Client: The target is the MJ1316 RNA cyclic group end recognition domain-containing protein from Thermoprotei.

Target sequence: MIVVTIRDILNKLKWTNQLDNYVLIYISRGSPNNEEVLELSRITVISRDGFMFVSKDGRETYIPYHRVVEIRRKDNGTVIFRRNVPH

Starting nanobody: QVQLQESGGGLVQAGDSLRLSCTTSGSYKGFDTRGWFRQAPGEEREFGASITRGGSTNYADSVKGRFTISRDNAKNTVYLQMNSLKAEDTAVYYCAATFSRRATLESEFDYWGQGTQVTVSS

Here is the predicted structure of the unmutated complex.
Amino acid sequence: MIVVTIRDILNKLKWTNQLDNYVLIYISRGSPNNEEVLELSRITVISRDGFMFVSKDGRETYIPYHRVVEIRRKDNGTVIFRRNVPH
Amino acid sequence: QVQLQESGGGLVQAGDSLRLSCTTSGSYKGFDTRGWFRQAPGEEREFGASITRGGSTNYADSVKGRFTISRDNAKNTVYLQMNSLKAEDTAVYYCAATFSRRATLESEFDYWGQGTQVTVSS
């Protein structure tokens, strides 16, 4: 049995050139509804415990995997990862 | 490339109803929250209504009870039914979309239509 982690998902999408077709939603305190949407094409580094991306203001930002609440395909809406996170 | 296209605007009398439609061209069916905003002459664009993929709705106080947002996910279309129109509803109406699971603020929407004029005469 293979346990599919967020890291495994992101690496698969990167190596198969599919990052452009996905968005990721993560917990972001201070944002509306404490969530932010990330286009996966903006990921720069995929690490063991989290990933780096270029934010809207051009800065690189690190997000640990435990803050990820959903990964969804842009063209058909398929959810490939979701966790229930209370408001 | 994604394009949002509004239709159904026009000139109506106060008290009339009007239904706006917003279709999405291109390949993106993964949007979650769809919205309608409006901009009266000389004013900032303001929130009107939003609907999530799960069907949860939000309305600005100025339109509650008169406007109804709905969506048809199979057609990738969102609607705004506007009843009991007032002169104050005169504006350009914009549809909007985001991948966010909830949104009511203009800054939360990344995709916008060109707008459709609604004019309500007394």

Consultant: All structures and binding effects here are model predictions, and experiments might show otherwise.

Client: Numbering sequentially along each chain, does D32E in the binder's CDR1 help or hurt?

Consultant: It hurts predicted binding. Either acid forms a salt bridge with target R72, but the mutant loses hydrogen bonds from binder G30 to R72 and binder R53 to target G77, along with binder K29's packing on target N76. The longer side chain may keep its bridge by displacing its neighbours.

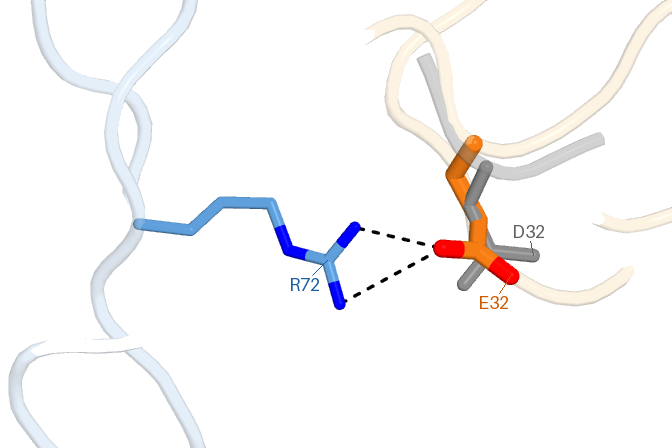
D32E beside target R72, with the old side chain gray, the new one orange and target residues blue. Dashes in these pictures mark polar contacts in a single prediction; the discussion ignores those that don't recur across predictions.

Client: Suppose G30P is introduced into CDR1. What happens to binding?

Consultant: It is predicted to weaken. Glycine's backbone hydrogen-bonds to target R72 and K74, whereas proline only grazes K74 and D75. Binder K29 and R53 also lose contacts along target D75 to G77. Proline is rigid and has no backbone NH, which probably spoils the pairing.

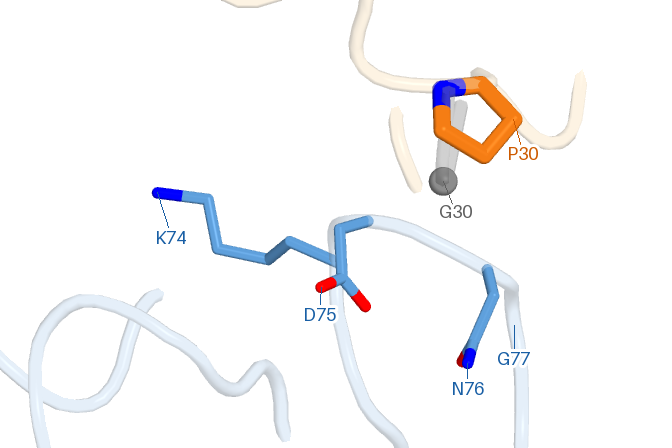
G30P near target K74 to G77, with the old binder laid onto the new pose.

Client: True or false: R101K, in CDR3, binds less tightly than the incumbent, the best design so far.

Consultant: True, far less tightly in the prediction. Arginine rests on target I25 and forms salt bridges with E35 and E70. With lysine, no reliable pose emerges. Charge alone seems insufficient, perhaps because spanning the acids takes arginine's broad guanidinium group.

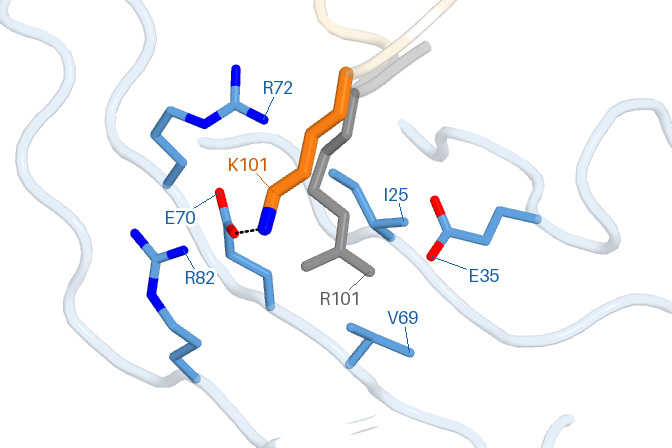
R101K with target I25, E35 and E70.

Client: Does G30Y gain or lose affinity?

Consultant: It loses a great deal of predicted affinity. Glycine's bonds to target R72 and K74 give way to an uncertain binding mode. A bulky ring may not fit where the backbones meet.

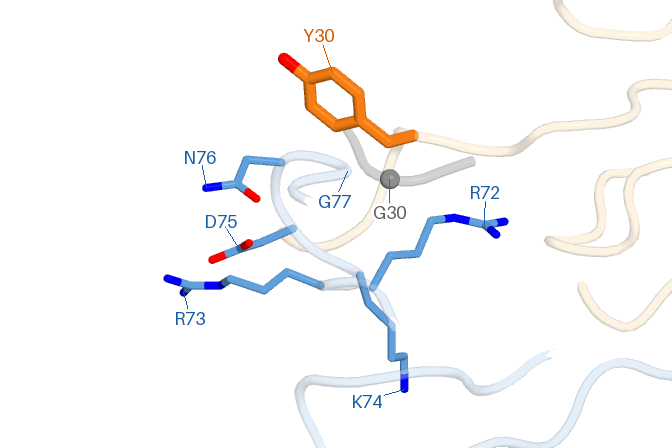
G30Y beside target R72 to G77.

Client: Does G30K help or hurt?

Consultant: It hurts badly in the model, which cannot place this mutant convincingly. Lysine adds length and positive charge where glycine bonds to the basic target residues R72 and K74, and either could interfere.

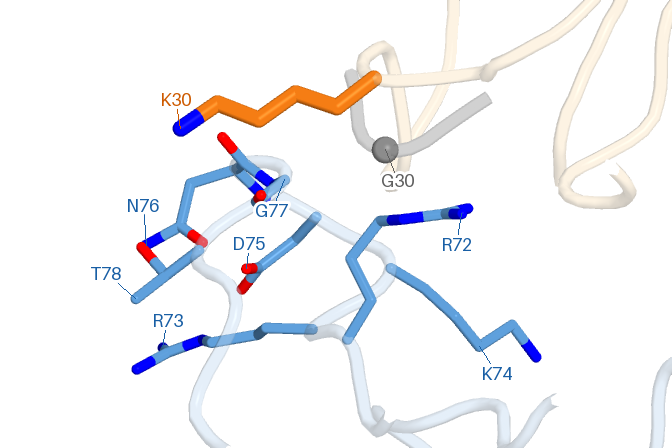
G30K laid onto the earlier design's pose, near target R72 to T78.

Client: Suppose CDR3 carries F99V. What happens?

Consultant: Binding is expected to weaken sharply. Phenylalanine lies against target V23, V37 and K74, while its backbone hydrogen-bonds to R72. Valine yields no dependable pose. It is hydrophobic too, but probably too short to cover that patch.

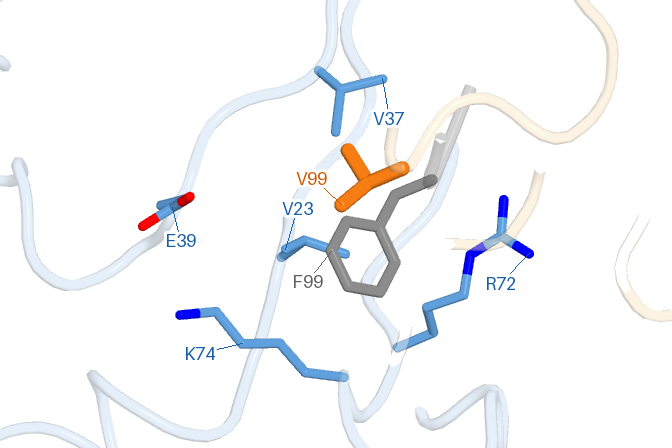
F99V with target V23, V37, R72 and K74.

Client: True or false: F99H binds less tightly than the incumbent.

Consultant: True, and the predicted drop is large, with no trustworthy complex. Histidine keeps a ring, but a smaller, more polar one, presumably a poor match for target V23 and V37.

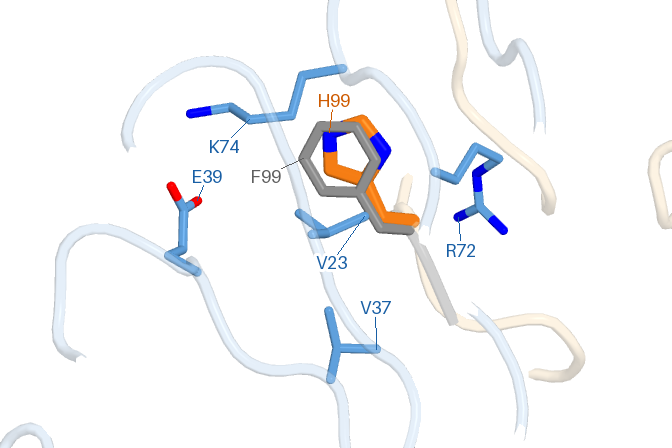
F99H with target V23, V37, R72 and K74.

Client: Does R101S gain or lose affinity?

Consultant: It loses heavily in the prediction, and its placement is uncertain. Serine has neither arginine's charge for target E35 and E70 nor its length for lying along I25, which likely explains the loss.

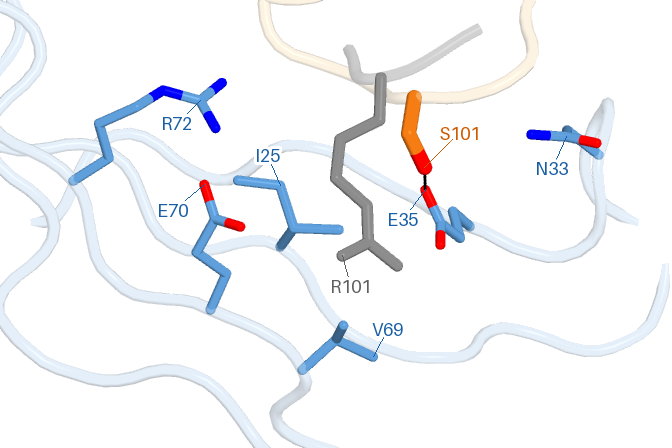
R101S with target I25, E35 and E70.

Client: Does S100N, in CDR3, help or hurt?

Consultant: Neither, as modelled. Serine only brushes target V37, while asparagine packs against it. That closer contact brings no evident benefit, possibly because a polar amide gains little from a hydrophobic neighbour. The incumbent stays.

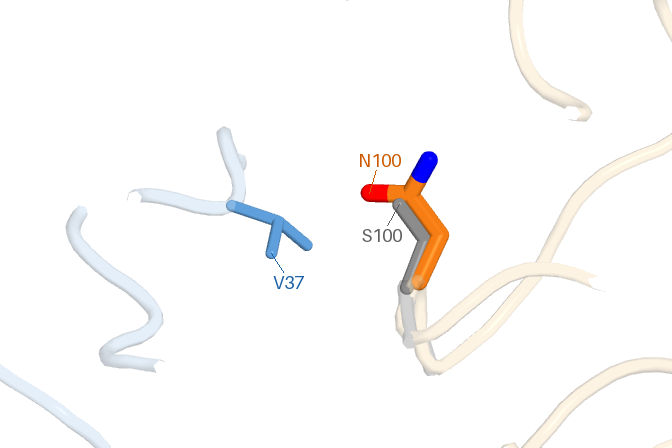
S100N beside target V37.

Client: Suppose the binder takes G30N. What happens?

Consultant: Predicted binding falls steeply, and no clear pose replaces glycine's pairing with target R72 and K74. Asparagine can adopt some of glycine's backbone shapes, but even its modest side chain may be too much here.

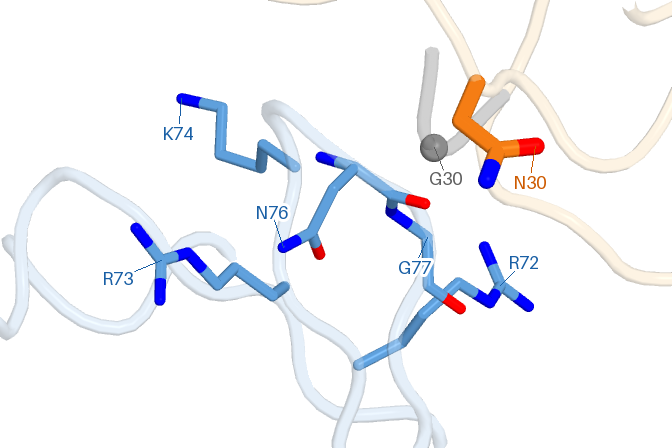
G30N laid onto the earlier design's pose, near target R72, K74 and N76.

Client: True or false: Y28F, in CDR1, binds less tightly than the incumbent.

Consultant: False; predicted binding is roughly equal. Tyrosine both packs against target K74 and hydrogen-bonds to it, and phenylalanine keeps only the packing. The hydroxyl therefore looks dispensable, though the incumbent retains Y28.

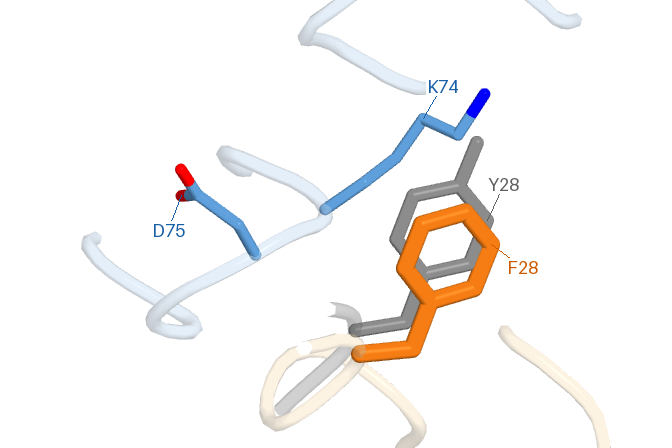
Y28F with target K74 and D75.

Client: Does S100A gain or lose affinity?

Consultant: It gains predicted affinity and becomes the incumbent. Alanine touches target V37 as lightly as serine does, and binder F99 stops packing on V37, so the contacts do not explain the gain. Removing a polar group beside a hydrophobic surface might contribute.

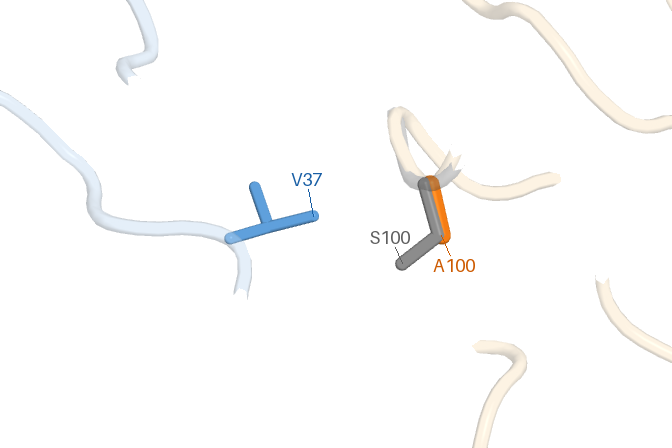
S100A beside target V37.

Client: With A100 in place, does G30N help or hurt?

Consultant: It hurts predicted binding, though this time there is a pose to read. Asparagine leans on target N76 and gives up glycine's bonds to R72 and K74, while binder K29 loses its hold on target K74 to N76. Binder Y28 and Y111 gain hydrogen bonds to target D20 and E39 respectively, and A100 settles against V37. These apparently cannot replace the backbone pairing.

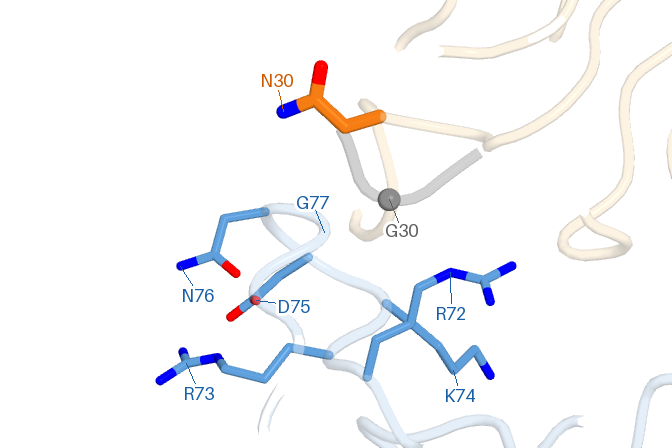
G30N beside target R72 to G77.

Client: Suppose Y28D is introduced. What happens?

Consultant: Binding would probably weaken, according to the model. Tyrosine's packing and hydrogen bond with target K74 shrink to a glancing contact with K74 and D75. Aspartate forms no salt bridge with the lysine, so the ring seems more useful than an opposite charge.

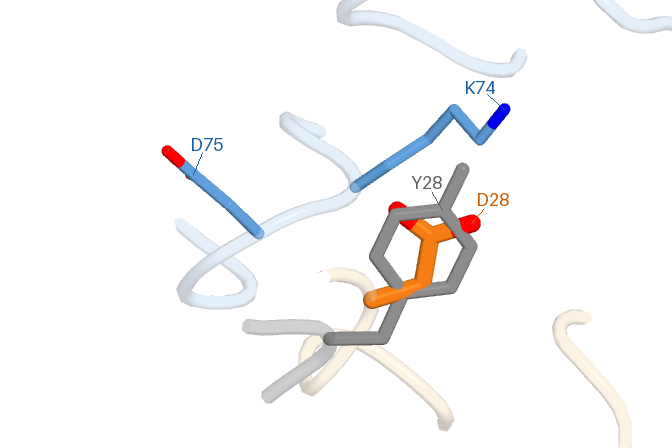
Y28D with target K74 and D75.

Client: True or false: F99L binds less tightly than the incumbent.

Consultant: True, by a wide predicted margin. The incumbent's phenylalanine sits on target V23 and K74, while leucine gives no credible pose. Even a sizeable hydrophobic side chain falls short, suggesting that the flat ring's shape matters.

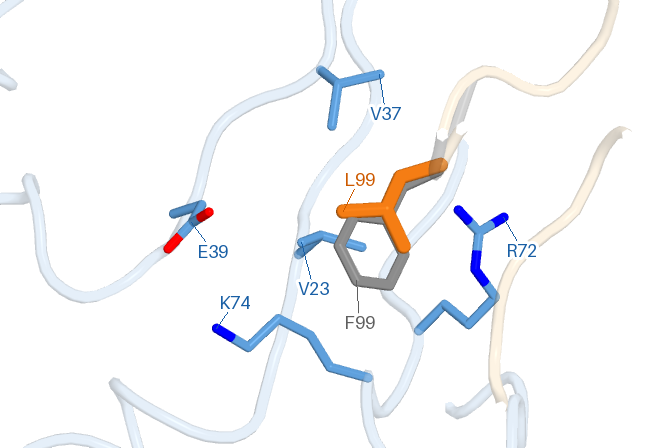
F99L with target V23, V37, R72 and K74.

Client: Does S27P, in CDR1, gain or lose affinity?

Consultant: It is predicted to gain, so the incumbent now carries S27P+S100A. Serine and proline alike just skim target K74 and D75, and binder K29 loses its packing on target N76. The contacts offer no explanation, although proline may stiffen the loop in a shape suited to binding.

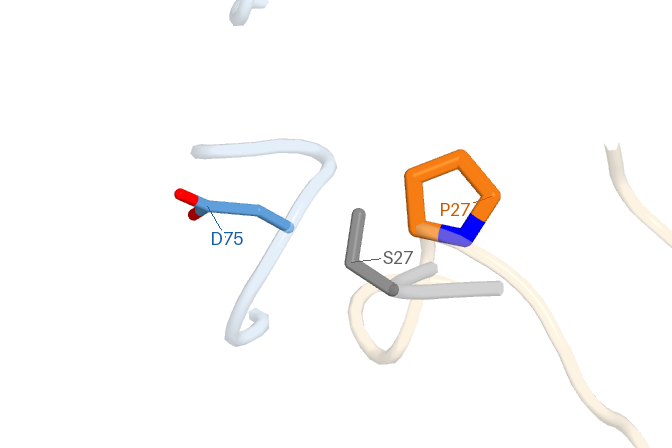
S27P beside target D75.

Client: Does F99R help or hurt?

Consultant: It hurts greatly in the prediction, leaving the pose unresolved. Arginine replaces the ring on target V23 and K74 with a positive charge, likely unwelcome on a hydrophobic patch flanked by R72 and K74.

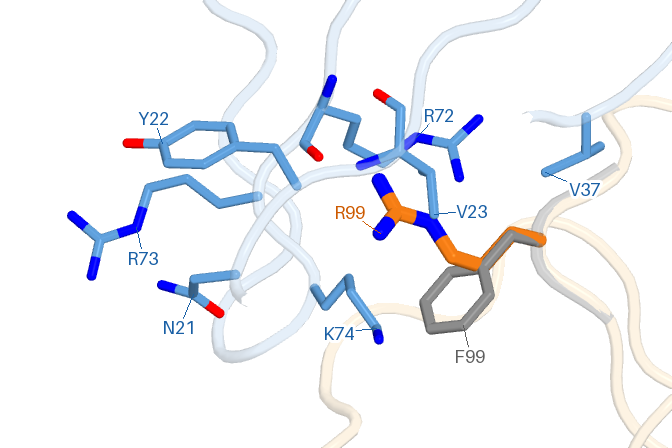
F99R laid onto the earlier design's pose, near target V23, V37, R72 and K74.

Client: Suppose the binder takes Y28K. What happens?

Consultant: Binding is expected to weaken greatly. Lysine still packs against target K74, but it loses tyrosine's hydrogen bond and brings like charges together. Since phenylalanine manages without that bond, repulsion and the missing ring are the likelier causes.

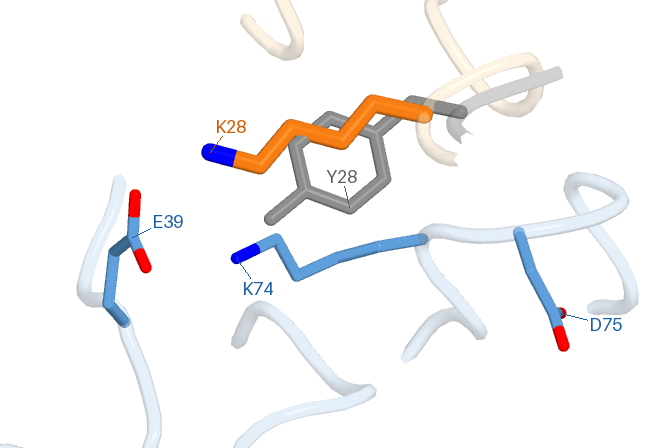
Y28K with target E39, K74 and D75.

Client: Which design is best overall?

Consultant: The one with S27P+S100A. Its predicted binding is far better than the starting nanobody's, with moderate confidence in the interface.

Final sequence: QVQLQESGGGLVQAGDSLRLSCTTSGPYKGFDTRGWFRQAPGEEREFGASITRGGSTNYADSVKGRFTISRDNAKNTVYLQMNSLKAEDTAVYYCAATFARRATLESEFDYWGQGTQVTVSS

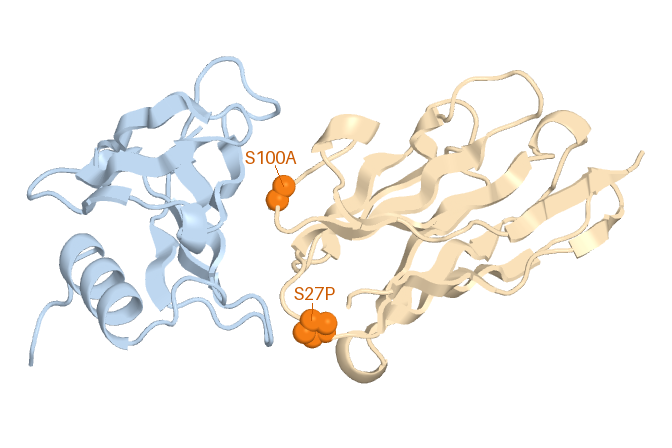
The final complex, with the target pale blue, the binder pale orange and the side chains that differ from the start as orange spheres.

Client: What does this target want from a binder?

Consultant: In CDR3, the predictions favor phenylalanine at 99, against target V23 and K74, and arginine at 101, lying on I25 and V69 and bridging E35 and E70. Binder R102 also contacts target N33, and L105 and E108 rest on target P32, but those positions are untested.

In CDR1, they favor K29 and G30 pairing through their backbones with target K74 and D75, an aromatic ring at 28 against K74, and the short aspartate at 32 for target R72. At the margins of the interface, proline at 27 and alanine at 100 improve predicted binding without adding contacts.

They argue against replacing binder G30, lengthening D32, putting a charge at 28, especially a positive one, or trading F99 or R101 for residues that merely resemble them.